The target was a protein-tyrosine-phosphatase from the Terrabacteria group.

Target sequence: MANYHELIEGKVYIGGENALLEALQEQEITDVFDLRDTGTKAEGFPEHVTRHHFPIVEDEGGQEDSVQAAIQAVTAAVNDGKTVYFHCAGGRNRTGTVATGVLLELGHAANVEEAEALAKEKRPDINIKQDMRDILKGFYSSK

Starting nanobody: DVQLQASGGGSVQAGGSLRLSCVASQNIFSNGWVGWYRQVPGSQRERVALIVLDITAYAGSVEGRFTISRDNAKNSIYLQMNNLKPEDSAVYYCRAVSERDYWGQGTQVTVSS

Structure prediction before any mutation:
Amino acid sequence: MANYHELIEGKVYIGGENALLEALQEQEITDVFDLRDTGTKAEGFPEHVTRHHFPIVEDEGGQEDSVQAAIQAVTAAVNDGKTVYFHCAGGRNRTGTVATGVLLELGHAANVEEAEALAKEKRPDINIKQDMRDILKGFYSSK
Amino acid sequence: DVQLQASGGGSVQAGGSLRLSCVASQNIFSNGWVGWYRQVPGSQRERVALIVLDITAYAGSVEGRFTISRDNAKNSIYLQMNNLKPEDSAVYYCRAVSERDYWGQGTQVTVSS
Repeated sequence: MANYHELIEGKVYIGGENALLEALQEQEITDVFDLRDTGTKAEGFPEHVTRHHFPIVEDEGGQEDSVQAAIQAVTAAVNDGKTVYFHCAGGRNRTGTVATGVLLELGHAANVEEAEALAKEKRPDINIKQDMRDILKGFYSSK
Repeated sequence: DVQLQASGGGSVQAGGSLRLSCVASQNIFSNGWVGWYRQVPGSQRERVALIVLDITAYAGSVEGRFTISRDNAKNSIYLQMNNLKPEDSAVYYCRAVSERDYWGQGTQVTVSS
């Protein structure tokens, strides 16, 4: 069974790297955002799908701009009418972080706490680490 | 090993213009995102401009005055700085984030009133 989830109906799918090719087979995805700090294009990656590499490094600090860039890139693709998949290795920390930001940017939630809760409803595997939560609060929270 | 070389800094009077260049030794600007940062002594390095895919973003203090651009064929990014102000004085650093996080060595910009 596939371990990827639909974050925004018909527009945004999220998961781990291990579910990428299945998501591409099952959904009309045109753009993939790879959030791993290392990693290569998967074997069997379709020629018609664009891979974007927006690495986020875990547990090192200083990732504010990397997280912001990934959120902005995904949001821009969705606003341009693209159907997207984004992933890190396990689809939990970095994927959850970007998913939370995308929900906020696209107006699906009013604050970080609500956006994270919504993202976890869609993908229970999401587990955002404190450093990433602090980054999101720095971007979006006046509360 | 990939190296970023920033250049184009210098001294200019307020209201003047400068164009910064950053050349990479390998093709690293075509995947990921790129930007310019600046730092004044005693302060943290601050973001000036980014290119994310085809979207540019600017710090509010430079919007309308600075333009970031990219030429993938030349492995280069640029920062056109117009209507310079004394508060724009800083060391400017280019950055590319793709497989790794790459930084240039910086180029000094000094704007006198």

All structures and changes in binding described here were computed predictions, not measurements.

The first round combined G32Q, W33S and E99D. The binder's Trp33, in CDR1, had rested against target Phe54, Asp65, Ser66 and Ala69, its Gly32 had grazed target His53 and Phe54, and its Glu99, in CDR3, had hydrogen-bonded to that histidine. Predicted affinity fell, and no reliable pose emerged. Losing the large ring was a plausible cause, though the substitutions could not be separated.

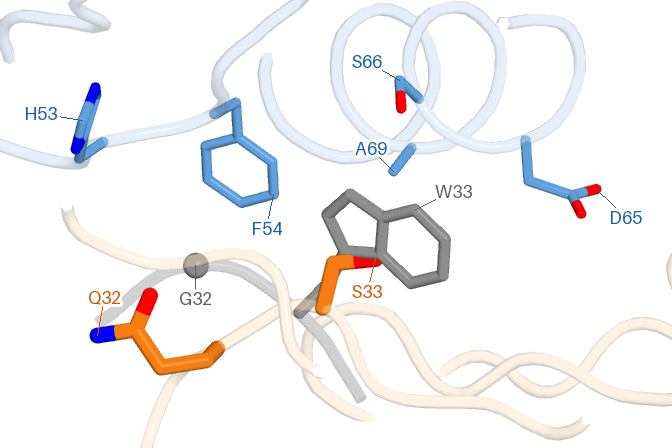
W33S and G32Q near target His53, Phe54 and Asp65, with old side chains gray, new ones orange and target residues blue. Each close-up shows one of several predicted models, with close polar atoms joined by dashes; the text goes by what most predictions agree on, which may be fewer bonds.

Round two, again from the starting design, made L53Q in CDR2, where the leucine had touched target Phe33, Phe54 and Ala73. Predicted affinity fell. The variant could not be placed with confidence, and a flexible amide probably suited this nonpolar patch poorly.

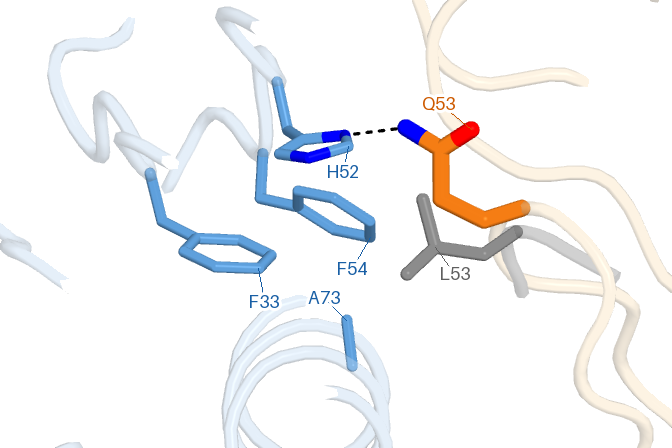
L53Q beside target Phe33, His52, Phe54 and Ala73.

Round three replaced the same leucine through L53Y and added V34A, at a CDR1 position without lasting target contact. Predicted affinity rose, making this the current lead. The binder's Tyr53 retained contact with target Phe54 and Ala73 and hydrogen-bonded to target His52, while the new alanine stayed out of the interface. A ring offering both packing and a hydroxyl was the likelier contributor, but V34A may have acted indirectly.

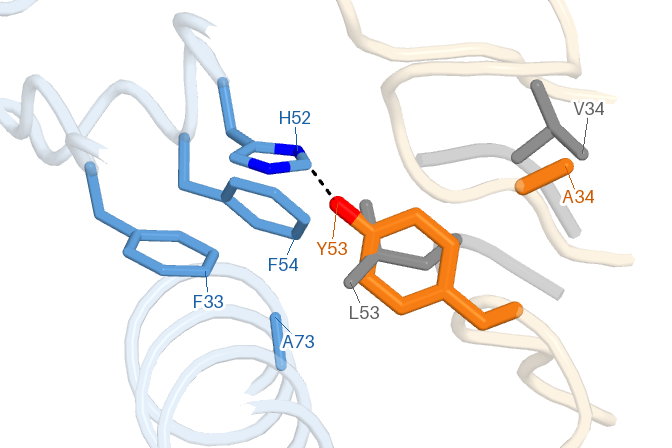
L53Y and V34A, with target Phe33, His52, Phe54 and Ala73.

Next, L50I altered a CDR2 leucine that lay against target Gln68. Predicted affinity fell sharply. No dependable pose was available to explain it, although branching nearer the backbone may have disturbed the fit.

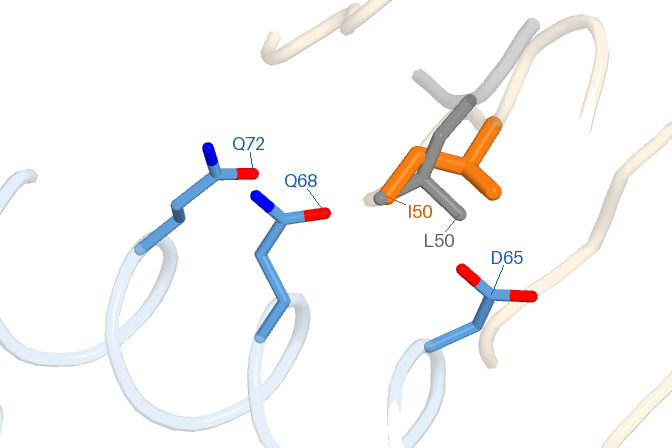
L50I near target Asp65, Gln68 and Gln72.

In round five, A57L replaced a CDR2 alanine that only brushed target Gln68 and Gln72. A large rise in predicted affinity made this the current lead. The leucine settled against target Gln68, suggesting that its longer nonpolar side chain covered surface that alanine had hardly reached.

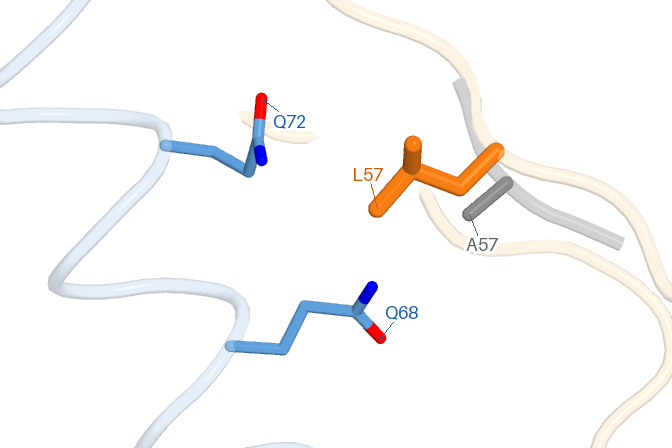
A57L beside target Gln68 and Gln72.

Round six paired W33G with V52A. The tryptophan had covered target Phe54, Asp65, Ser66 and Ala69, and the CDR2 valine had met target Phe54, Ala69 and Ala73. Predicted affinity fell steeply, leaving no credible pose. Trimming both residues probably removed too much packing around their shared partners.

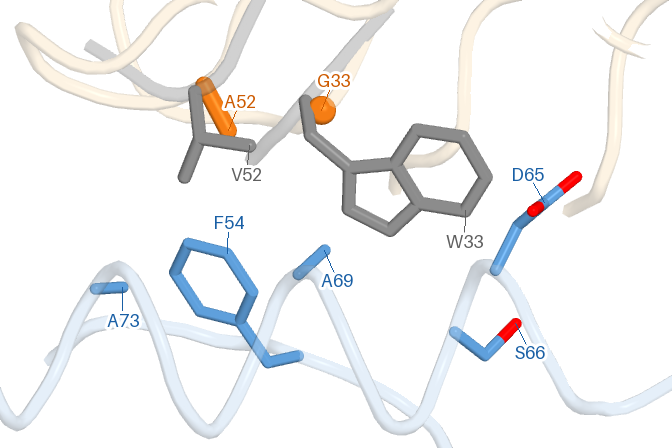
W33G and V52A overlaid on the earlier pose, with target Phe54, Asp65, Ala69 and Ala73.

The seventh round, I55V, shortened a CDR2 isoleucine lying on the target's helical Gln72 and Ala76. Predicted affinity rose, and the substitution was kept. Valine only skimmed those residues, but binder Asn31 gained a backbone-to-backbone hydrogen bond with target His53, and binder Val52 reached target Gln72. The binder's Tyr53 exchanged target His52 and Phe54 for Ala76. The benefit may have come from this wider resettling.

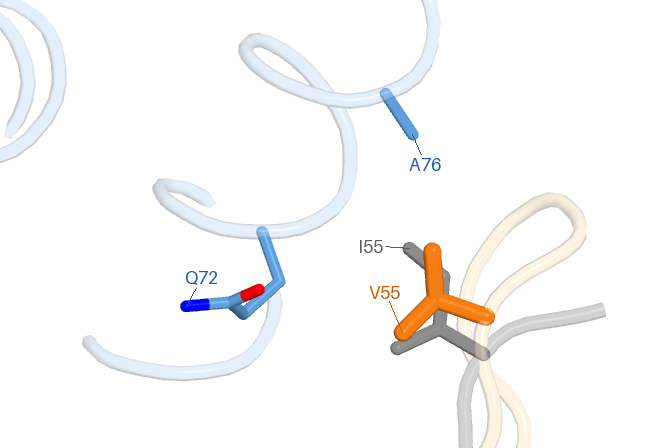
I55V beside target Gln72 and Ala76.

Round eight brought together N31G, W33F and S98N. Binder Asn31 had hydrogen-bonded to the target backbone at Arg51 and His53, the backbone of binder Ser98 had bonded to that histidine, and the tryptophan had occupied its usual patch. The fall in predicted affinity was large, and the pose became uncertain. Either the smaller ring or disrupted bonding along the target strand could have contributed.

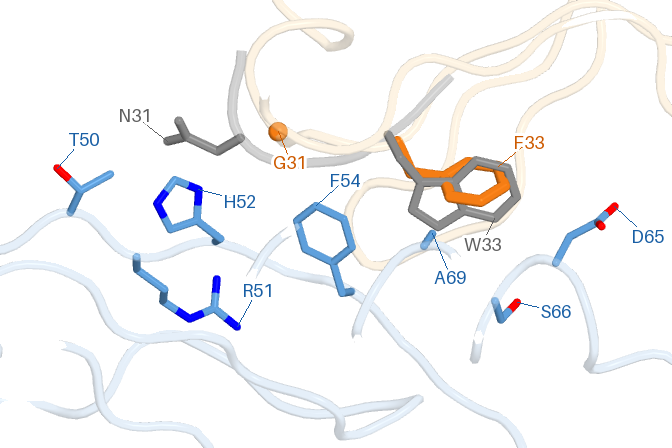
W33F and N31G overlaid on the earlier pose, with target Arg51, Phe54, Asp65 and Ala69.

In round nine, W33Y alone changed the tryptophan spanning target Phe54, Asp65, Ser66 and Ala69. Predicted affinity fell sharply. Tyrosine kept the other partners but lost Asp65. Elsewhere, binder Tyr53 lost a hydrogen bond it had been making to target Asp80, and target Gln72 touched binder Leu57 instead of Val52. An aromatic ring was apparently not enough without the breadth of tryptophan's indole.

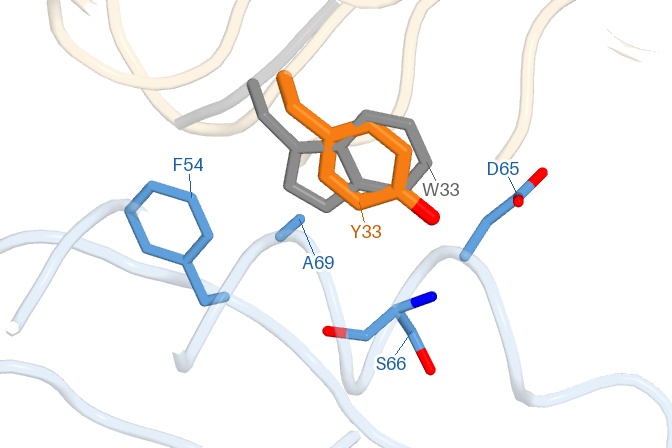
W33Y against target Phe54, Asp65, Ser66 and Ala69.

Round ten introduced G32D, V52T and Y53R. The glycine had lightly touched target His53 and Phe54, and the valine had contacted target Phe54, Ala69, Gln72 and Ala73. The tyrosine had lain along target His52, Ala73, Ala76 and Ala77 while bonding to Asp80. Predicted affinity fell far below that of the current lead, with no trustworthy pose. Adding charge and polarity against a largely nonpolar surface was probably costly, though no single substitution could be blamed.

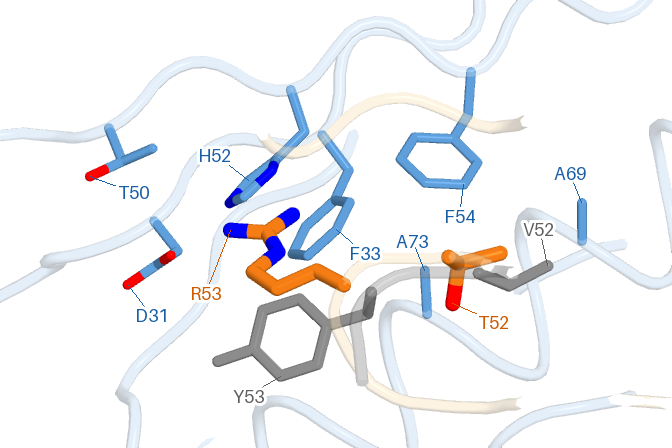
Y53R and V52T overlaid on the earlier pose, with target Phe33, His52, Phe54 and Ala73.

Y53I followed, replacing only that tyrosine, which linked target His52 to the helix bearing Asp80. The result was a fall in predicted affinity. Isoleucine contacted just target Phe54 and Ala73, and binder Val52 lost target Gln72. Nonpolar bulk alone seemed unable to match tyrosine's reach and hydroxyl.

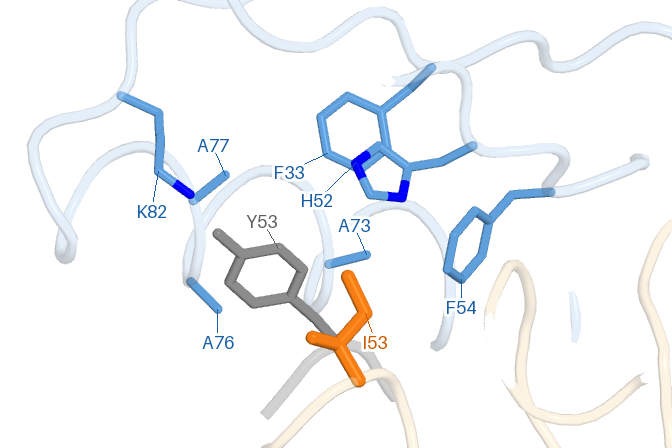
Y53I among target His52, Phe54, Ala73, Ala76 and Ala77.

Round twelve made L57H at the leucine resting on target Gln68. Predicted affinity fell steeply. Histidine nevertheless kept that contact and added packing and a hydrogen bond with target Gln72, while binder Tyr53 shifted from target Ala76, Ala77 and Asp80 back to His52 and Phe54. The new bond perhaps failed to repay that shift or the cost of stripping water from a polar ring.

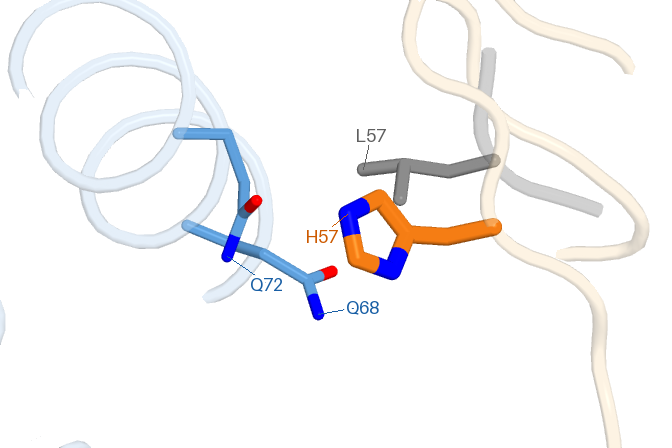
L57H beside target Gln68 and Gln72.

Round thirteen combined I28V, V52A and E99D. Binder Ile28, in CDR1, had no persistent target contact, the valine had touched target Phe54, Ala69, Gln72 and Ala73, and the glutamate had engaged target Arg51 and His53. Predicted affinity rose, and all three entered the current lead. The new valine remained uninvolved, alanine kept target Phe54 and Ala69, and aspartate preserved the salt bridge to Arg51 and hydrogen bond to His53. Binder Leu50, Tyr53 and Val55 gained packing on target Ala69, Asp80 and Gln72, respectively. Shorter side chains may have allowed a closer fit, though individual credit remained unclear. V52A and E99D had each appeared in a discarded variant lacking binder Trp33, which pointed to the missing tryptophan in those losses.

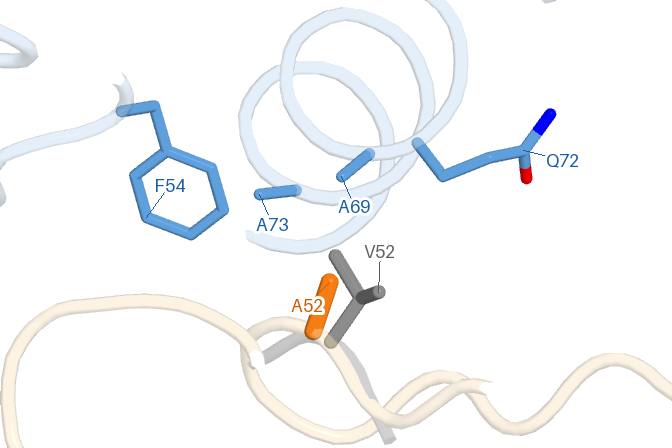
V52A near target Phe54, Ala69, Gln72 and Ala73.

In round fourteen, V55H replaced the valine touching target Gln72. Predicted affinity was essentially unchanged, so valine stayed. Histidine lay against that glutamine and hydrogen-bonded to it, and binder Ala52 reached target Ala73, but the added contacts brought no evident benefit.

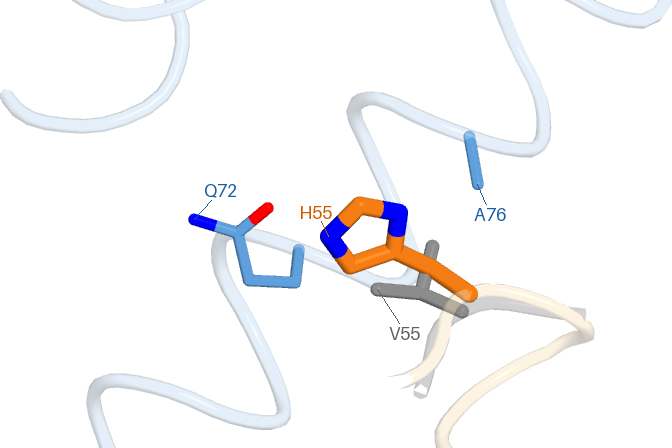
V55H beside target Gln72 and Ala76.

Round fifteen made A52Y at the alanine facing target Phe54 and Ala69. A large fall in predicted affinity followed. The new tyrosine kept both partners and reached target Gln72, but binder Val55 lost that glutamine and binder Tyr53 lost its packing on target Asp80. The bulky ring probably pushed its neighbors off the helix.

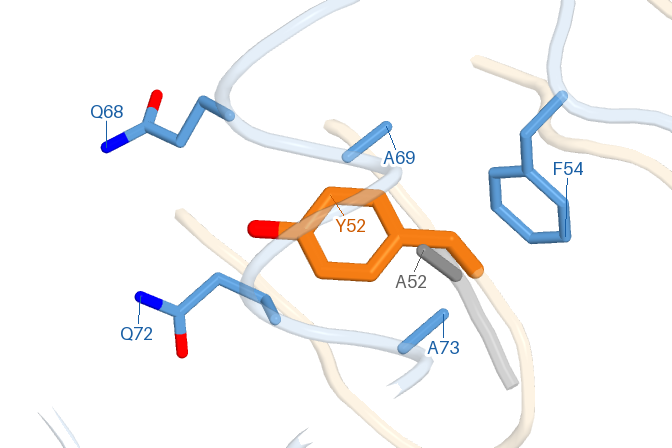
A52Y among target Phe54, Gln68, Ala69, Gln72 and Ala73.

The best design came from round thirteen and carried I28V, V34A, V52A, L53Y, I55V, A57L and E99D. Its predicted affinity was far above the start's, and its interface was modelled with confidence.

Final nanobody: DVQLQASGGGSVQAGGSLRLSCVASQNVFSNGWAGWYRQVPGSQRERVALIAYDVTLYAGSVEGRFTISRDNAKNSIYLQMNNLKPEDSAVYYCRAVSDRDYWGQGTQVTVSS

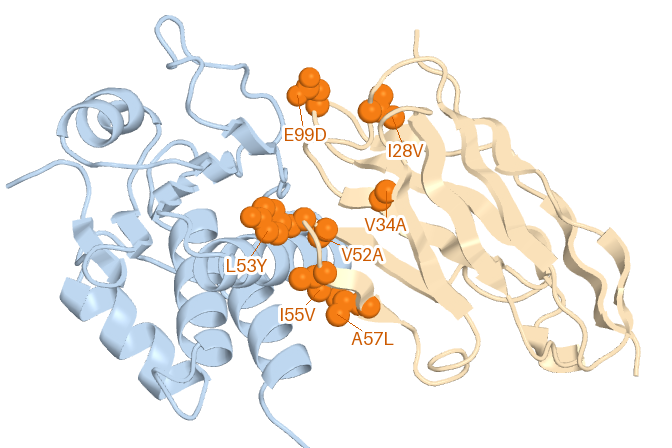
The final complex, with the target pale blue, the binder pale orange and side chains differing from the start as orange spheres.

Overall, the predictions favored a binder with Trp33 covering target Phe54 and the adjacent helix, Leu50 and Leu57 against target Ala69 and Gln68, and Tyr53 stretching along the helix to target Asp80. Binder position 52 suited a small nonpolar residue, while position 55 accepted valine or histidine. Polar support ran from binder Asn31 to target His53 and from binder Asp99 to target Arg51 and His53. The binder's framework Tyr37 and Arg47 engaged target Asp65 but were never varied, nor was its Asp54, which sat near the like charge of target Asp80. In the binder, the predictions disfavored replacing Trp33, a large ring at 52, isoleucine at 50, glutamine or isoleucine at 53, and histidine at 57, even with the hydrogen bond it offered.